# Reshaping a minibinder against a Synechococcus DUF1257 protein

Target, a DUF1257 domain-containing protein from an unclassified Synechococcus: MFDKAGIQTVSHLSILPTALTDLDRLASVLVAQGYRVEREGRLIGFAGESLRFDLKATSCAGIHFAWRRSASGPQLELIADLERQGASDTYQPRLQRILRLYALSQALDEVEASPALKDVCAC

Starting binder: MHKKKDIIIIIYVGDDKFKFRMKEGSDPEDAYDELEKIVIKNIKEILEKTGFDPDITMELEVE

The site ran along the target's helical stretch from Gln96 to Val111, through a loop, and out to its tail, Val120 to Cys123. The 63-residue binder met it with a helix, a strand and nearby loops. Below, residues numbered above 63 belong to the target, and lower numbers are the binder's unless stated otherwise.

All structures and binding effects here were computed, and none was measured. Each step altered the current lead, the best design so far, and was compared with it.

## The binder's helix and the loop beyond it

Step 1 changed Asn42 to Tyr and Lys49 to Gln. Asn42 had hydrogen-bonded to Gln106 and Glu110, while Lys49 rested on the target's Ala19. The pair was predicted to weaken binding and was dropped. Gln49 still reached that alanine, but Tyr42 bonded only to Glu110, and Ile46 and Leu47 lost some packing. The long ring may have fitted poorly between the helices.

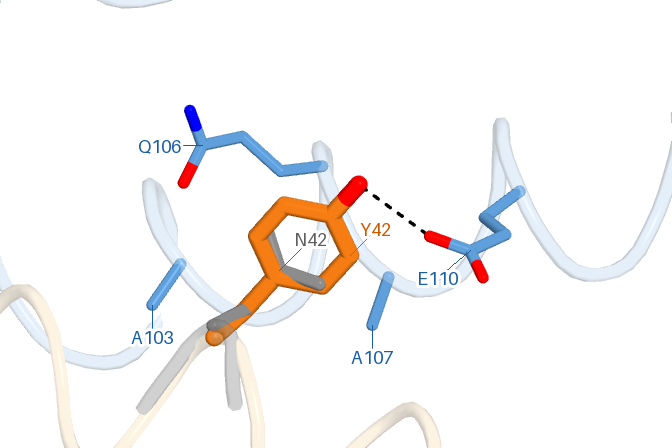
Asn42 to Tyr near Gln106 and Glu110, with the old side chain gray, the new one orange and target residues blue. Each close-up shows one of several predicted models, with close polar atoms joined by dashes; some don't hold up in repeat predictions, and the text doesn't count them.

Step 2 changed Ile46 to Val and Phe52 to Tyr. Ile46 had touched the target's Ala19, Leu20, Leu99, Tyr102 and Ala103; Phe52 had lain against Leu95, Gln96 and Leu99. Predicted to strengthen binding, this design became the current lead. Val46 kept only the contacts with the target's helix, while Tyr52 lay against Gln96 and Arg100 and hydrogen-bonded to the arginine. That bond plausibly helped, though the two changes were not separated.

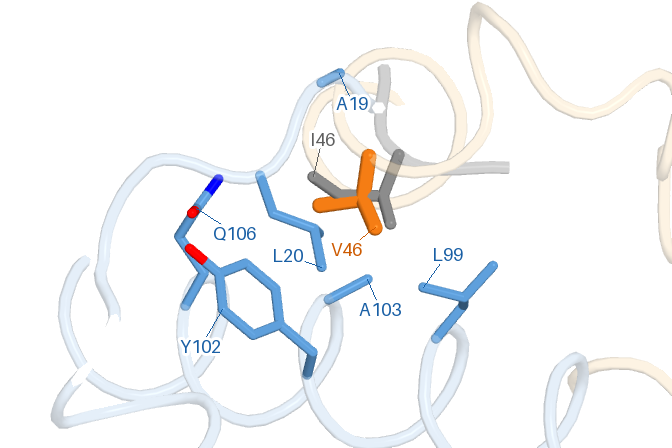
Ile46 to Val beside Leu99, Tyr102 and Ala103.

In step 3, Val13 to Trp came with Thr50 to Met. Val13 had leaned on Arg100, and Thr50 had grazed Leu99. The result was predicted to be damaging, and neither was kept. Trp13 added Leu104, and Met50 reached Leu99 and the target's Thr18, but Phe18 left Leu101 and hydrogen bonds to Gln106 and Asp119 disappeared. The extra bulk may have displaced its neighbors.

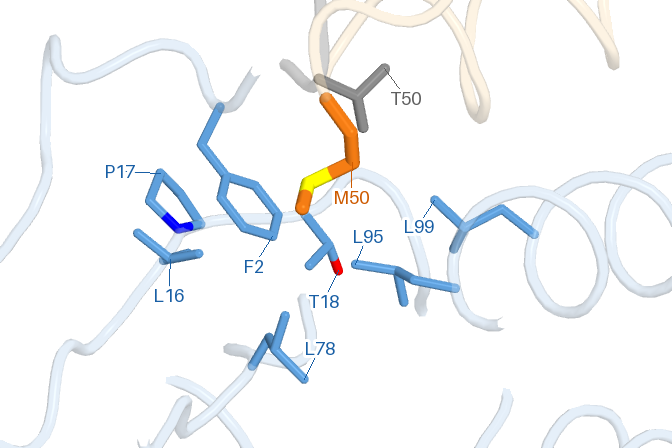
Thr50 to Met near the target's Thr18 and Leu99.

## The binder's strands and the adjoining helix face

Step 4 combined Asp16 to Met, Phe18 to Asn and Lys49 to Glu. Asp16 had formed salt bridges with Arg97 and Arg100, Phe18 had covered Leu101 and Leu104, and Lys49 had brushed the target's Thr18. These changes were predicted to be tolerated, with no gain, so the lead stood. Asn18 made only faint contact and Glu49 nothing steady. However, Met16 took over Leu101 and Asp15 paired with Arg97, which probably offset the losses.

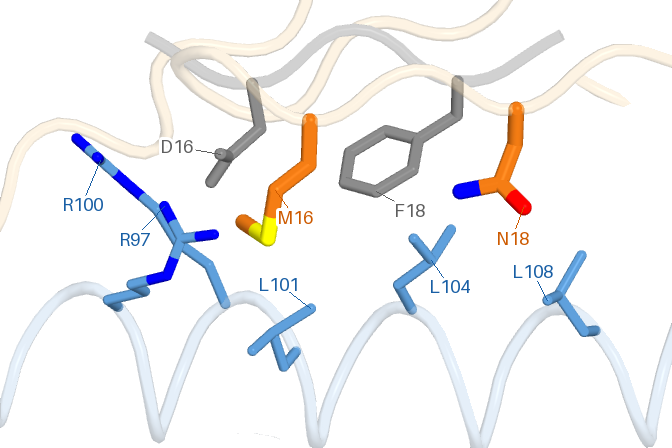
Asp16 to Met and Phe18 to Asn facing Arg97, Arg100, Leu101 and Leu104.

Step 5 changed Gly14 to Ala, Ala31 to Lys and Ile43 to Val. Gly14 had lacked a steady partner, Ala31 had skimmed Leu117 and Val120, and Ile43 had sat on Ala103. The set was predicted to be advantageous, and all three were carried forward. Ala14 met Arg100, while Val43 drew back from Ala103. Lys31 lay along Leu117 and Val120 and hydrogen-bonded to the backbone of Ala116. Lysine may suit this spot because its carbon chain covers nonpolar groups while its amine reaches a carbonyl.

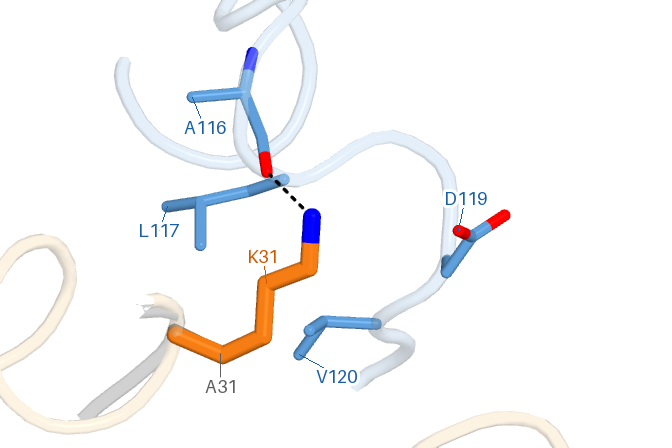
Ala31 to Lys beside Ala116, Leu117, Asp119 and Val120.

Step 6 tried Phe18 to Arg, Val39 to Lys and Thr50 to Val. Phe18 had covered Leu101 and Leu104, Val39 had lightly met Ala107, and Thr50 now rested on the target's Phe2. Binding was predicted to weaken sharply, and the variant was discarded. It could not be placed reliably on the target, so any explanation is tentative, but positive charges beside nonpolar surface could have been costly.

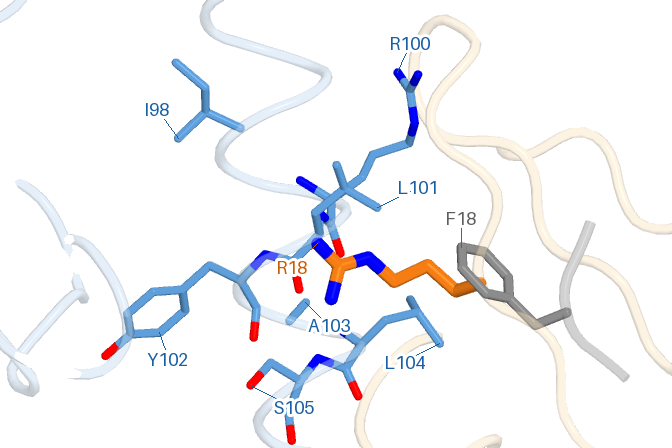
Phe18 to Arg, overlaid on the earlier pose near Arg100, Leu101 and Leu104.

Step 7 changed Arg21 to Glu, Met22 to Phe and Val46 to Ile. Arg21 had paired its backbone with Cys121 and touched Cys123, Met22 had grazed Asp119 and Val120, and Val46 had met Tyr102 and Ala103. The combination was predicted to weaken binding and was set aside. Glu21 kept its contacts, Phe22 settled on Val120 as Lys31 left it, and Ile46 regained its original partners. Contacts explain little here, although Glu21 did bring negative charge near the target's acidic end.

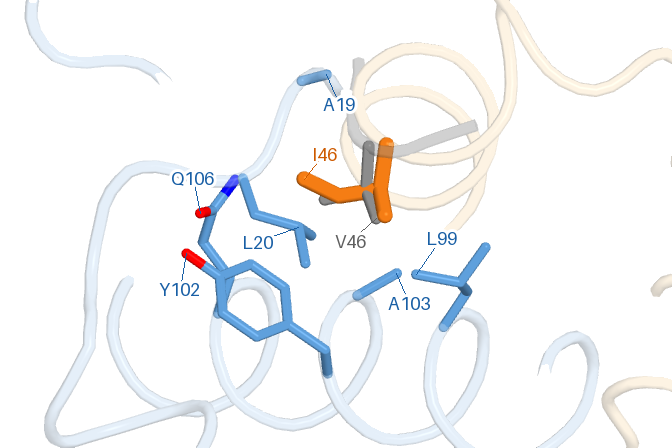
Val46 to Ile near the target's Ala19, Leu20, Leu99, Tyr102 and Ala103.

Step 8 brought Phe18 to Tyr, Phe20 to Tyr and Asn42 to Glu. Phe18 had covered Leu101 and Leu104; Phe20 had nestled against Leu108, Val120 and Ala122; Asn42 had bridged Gln106 and Glu110. This design was predicted to be severely damaging and went no further. Tyr18 kept its partners, Tyr20 lost Val120, and Glu42 sat close to Glu110 without bonding to it. Charge repulsion and hydroxyls in nonpolar surroundings were both plausible costs.

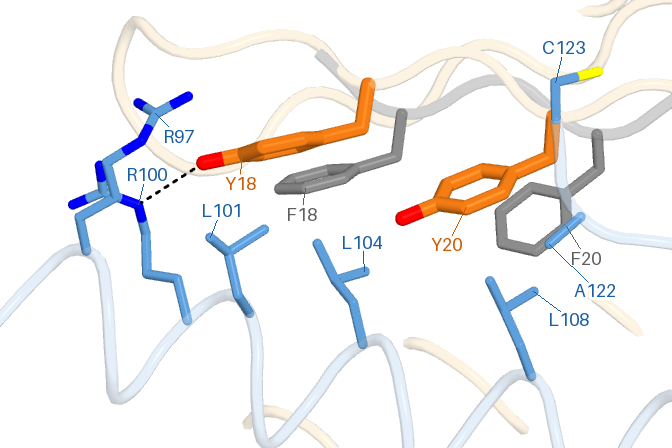
Phe18 to Tyr and Phe20 to Tyr near Leu101, Leu104, Leu108 and Ala122, with the old binder overlaid on the new pose.

## The loops and the strand along the target's tail

Step 9 changed Ser26 to Val and Tyr52 to Phe. Ser26 had brushed Asp119, and Tyr52 had lain on Gln96 and bonded to Arg100. Weaker binding was predicted, leaving the lead in place. Val26 pressed against Asp119, while Phe52 shifted from Arg100 toward Gln92, Leu95 and Leu99. Losing the hydroxyl probably mattered, though a nonpolar group beside an aspartate may also have hurt.

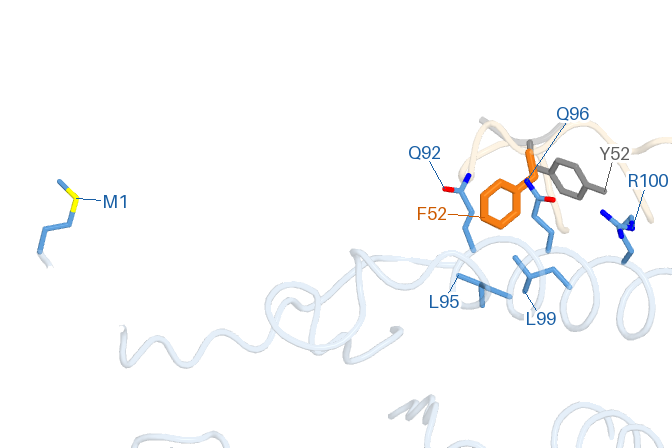
Tyr52 to Phe among Leu95, Gln96, Leu99 and Arg100.

In step 10 the changes were Lys19 to Arg and Arg21 to Lys, whose backbones had bonded to Cys123 and Cys121, respectively. Both had also leaned on Cys123. Predicted binding was essentially unchanged, and the swap was not adopted. Lys21 no longer leaned on Cys123, but the backbone bonds and positive charges remained, which likely explains the tolerance.

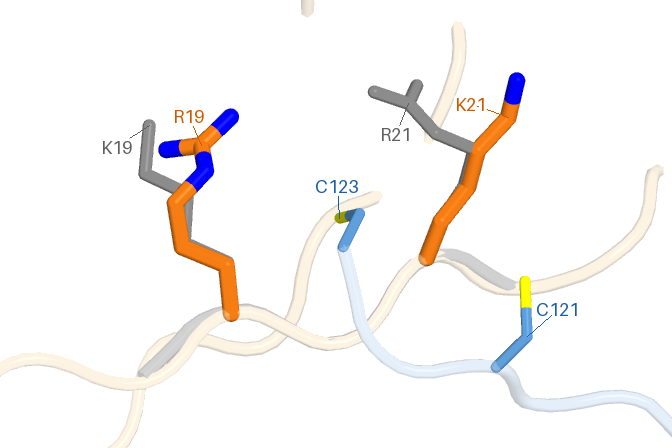
Lys19 to Arg and Arg21 to Lys alongside Cys121 and Cys123.

Step 11 paired Leu35 to Gln with Thr50 to Val. Leu35 had touched Val111, and Thr50 the target's Phe2. The pair was predicted to weaken binding greatly and was rejected. No trustworthy complex emerged. A polar amide may have spoiled the nonpolar contact with Val111, but Val50, shared with step 6, was also suspect.

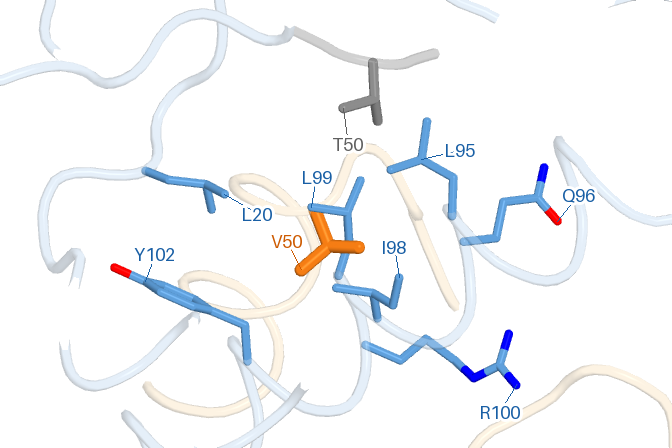
Thr50 to Val, overlaid on the earlier pose near the target's Leu20, Leu95 and Leu99.

Step 12 changed Lys31 to Glu, Glu45 to Asp and Tyr52 to Leu. The old side chains had hydrogen-bonded to the Ala116 backbone, Gln106 and Arg100, respectively. A large loss of binding was predicted, and none was kept. All three bonds vanished, along with the salt bridge from Asp16 to Arg100. Glu31 still covered Leu117 and Val120, but its charge was probably repelled by nearby Asp119.

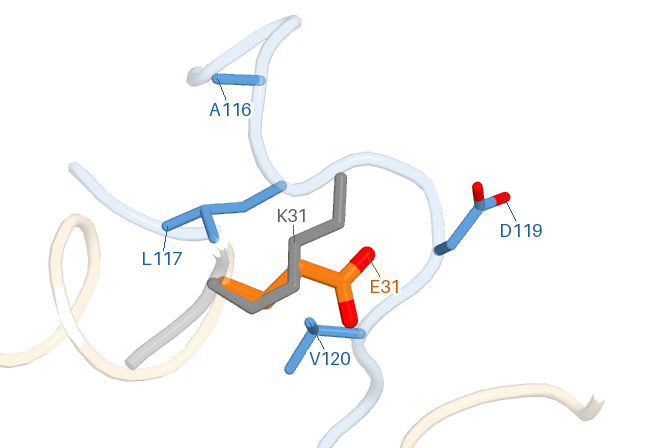
Lys31 to Glu beside Ala116, Leu117, Asp119 and Val120.

Step 13 tried Met22 to Ile, Leu47 to Arg and Tyr52 to His. Met22 had skimmed Asp119 and Val120, Leu47 had rested on Leu99, and Tyr52 had held Gln96 and Arg100. The set was predicted to be highly damaging and was abandoned. Ile22 behaved much like methionine, but Arg47 found no lasting partner and His52 only brushed Gln96. This end of the interface had apparently loosened.

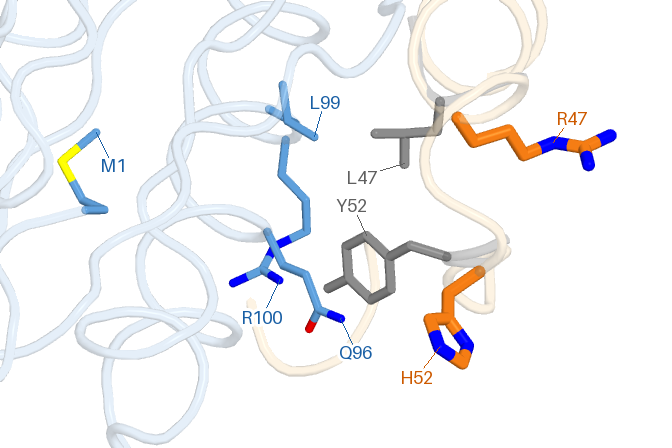
Leu47 to Arg and Tyr52 to His near Gln96, Leu99 and Arg100.

Step 14 changed Arg21 to Val, Lys31 to Phe and Asn42 to Leu. Arg21 had paired with Cys121, Lys31 had bonded to Ala116, and Asn42 to Gln106 and Glu110. Predicted binding fell steeply, so the lead stayed. Val21 preserved the backbone pairing, and Phe31 and Leu42 both packed against the target, but neither side chain could hydrogen-bond. Nonpolar contact seemed a poor substitute at these polar spots.

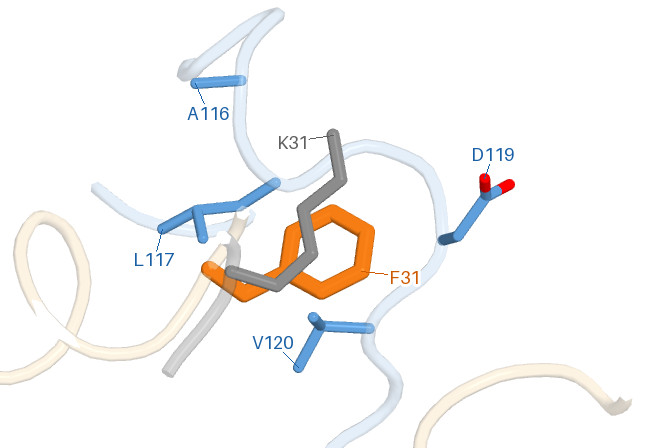
Lys31 to Phe against Ala116, Leu117, Asp119 and Val120.

Step 15 combined Arg21 to Met, Leu47 to Phe and Pro54 to Met. Arg21 had lain along Cys121 and Cys123, Leu47 had met Leu99, and Pro54 had grazed Arg100. These changes were predicted to weaken binding substantially and were dropped. Met21 kept the strand contacts. Phe47 and Met54 both moved onto Arg100, and Tyr52 lost its hold there, perhaps crowded out.

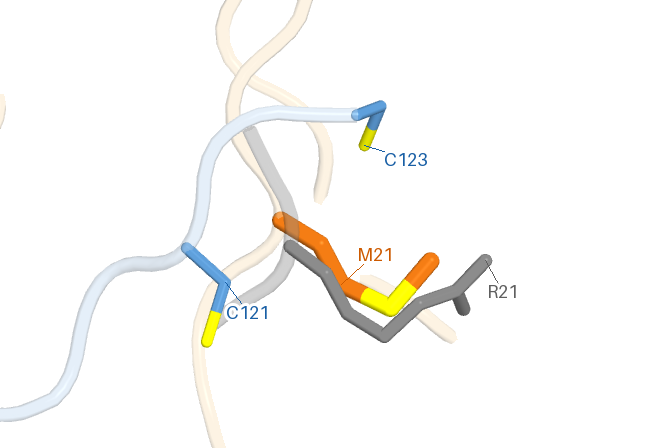
Arg21 to Met alongside Cys121 and Cys123.

## Along the target's helix

Step 16 changed Glu45 to Met and Tyr52 to Gln, replacing hydrogen-bond partners of Gln106 and Arg100, respectively. The pair was predicted to be damaging and was not retained. Met45 hardly reached the target. Gln52 bonded to both Arg100 and the Gln96 backbone but no longer packed against the arginine, suggesting that tyrosine's ring mattered as well as its hydroxyl.

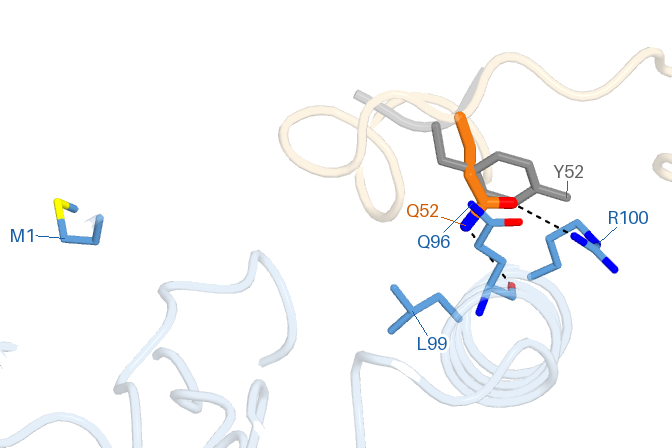
Tyr52 to Gln near Gln96 and Arg100.

Step 17 introduced Val46 to Trp and Thr50 to Tyr. Val46 had touched Tyr102 and Ala103, and Thr50 the target's Phe2. Much weaker binding was predicted, and both were discarded. The rings reached the target's loop around Ala19, where Tyr50 bonded to the backbone, but Asn42 and Glu45 lost their bonds to Gln106, and Tyr52 its bond to Arg100. The bulk may have levered the binder's helix out of position.

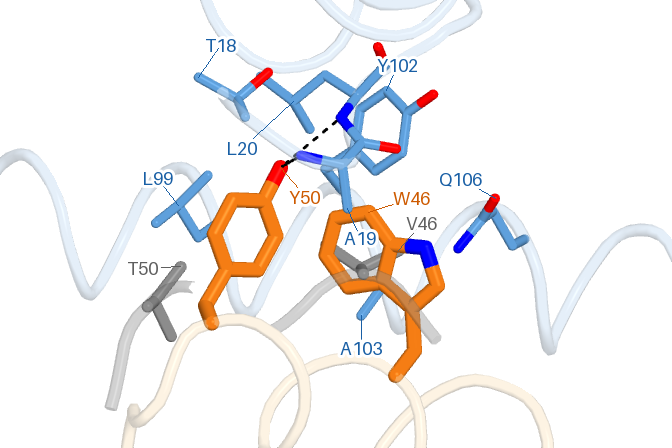
Val46 to Trp and Thr50 to Tyr near the target's Thr18, Ala19, Leu20 and Tyr102.

Step 18 changed Phe20 to Ile and Ile38 to Gly. Phe20 had fitted against Leu108, Val120 and Ala122, and Ile38 against Ala107, Glu110 and Val111. The pair was predicted to be very damaging and was rejected. Its placement on the target was too uncertain to interpret. Both changes probably stripped away central nonpolar packing, and glycine also tends to destabilize helices.

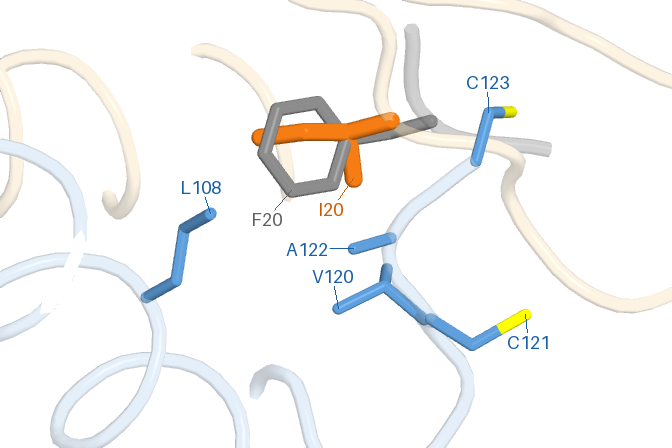
Phe20 to Ile near Leu108, Val120 and Ala122.

Step 19 changed Phe18 to Leu and Asn42 to His. Phe18 had covered Leu101 and Leu104, and Asn42 had bridged Gln106 and Glu110. This design was predicted to strengthen binding and became the current lead. His42 kept both hydrogen bonds, unlike tyrosine, glutamate or leucine. Leu18 stayed on Leu104, Asp16 reached Leu101, and Phe20 gained Val111, although Glu45 lost its bond to Gln106. The smaller leucine may have let the strand settle, but neither change was tested alone.

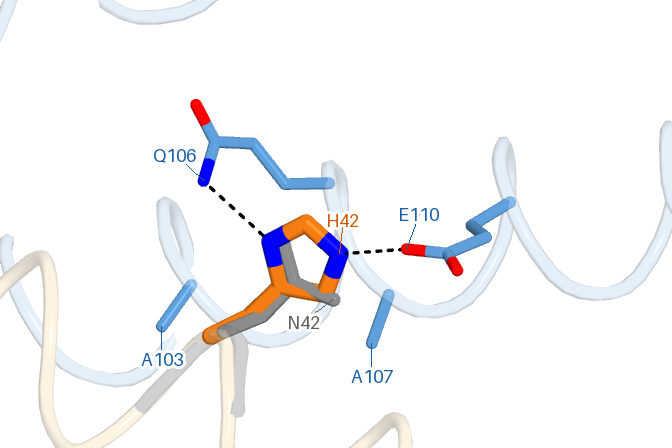
Asn42 to His beside Gln106, Ala107 and Glu110.

## The interface as a whole

The best design came from step 19: MHKKKDIIIIIYVADDKLKFRMKEGSDPEDKYDELEKIVIKHVKEVLEKTGYDPDITMELEVE

It carried Ala14, Leu18, Lys31, His42, Val43, Val46 and Tyr52, and was predicted to bind far more strongly than the starting binder, with a confidently modelled interface.

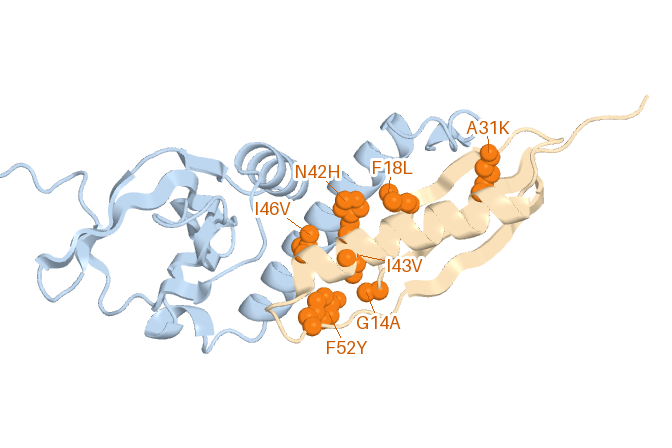
The final complex, with the target pale blue, the binder pale orange and side chains that differ from the start shown as orange spheres.

Because changes came in groups, preferences at single positions remain inferences. The predictions favor a nonpolar center: leucine at 18 against Leu104, phenylalanine at 20 against Leu108, Val111, Val120 and Ala122, and Leu35 and Ile38 around Val111. They favor modest bulk at the helix end, with valine at 46, leucine at 47 and threonine at 50. Positions 19 and 21 pair through their backbones with Cys123 and Cys121, and fared best with lysine or arginine.

Around that center, the predictions favor well-matched polar groups: lysine at 31 for the Ala116 backbone, histidine or asparagine at 42 for Gln106 and Glu110, and tyrosine at 52 for Arg100. The best design also kept salt bridges from Asp16 to Arg97 and Arg100, and from Lys41 to Glu110. The predictions argue against acids near Glu110 or Asp119, polar or undersized side chains at 20, 35 and 38, and large rings at 46, 47 and 50 that gain contact at the expense of existing hydrogen bonds.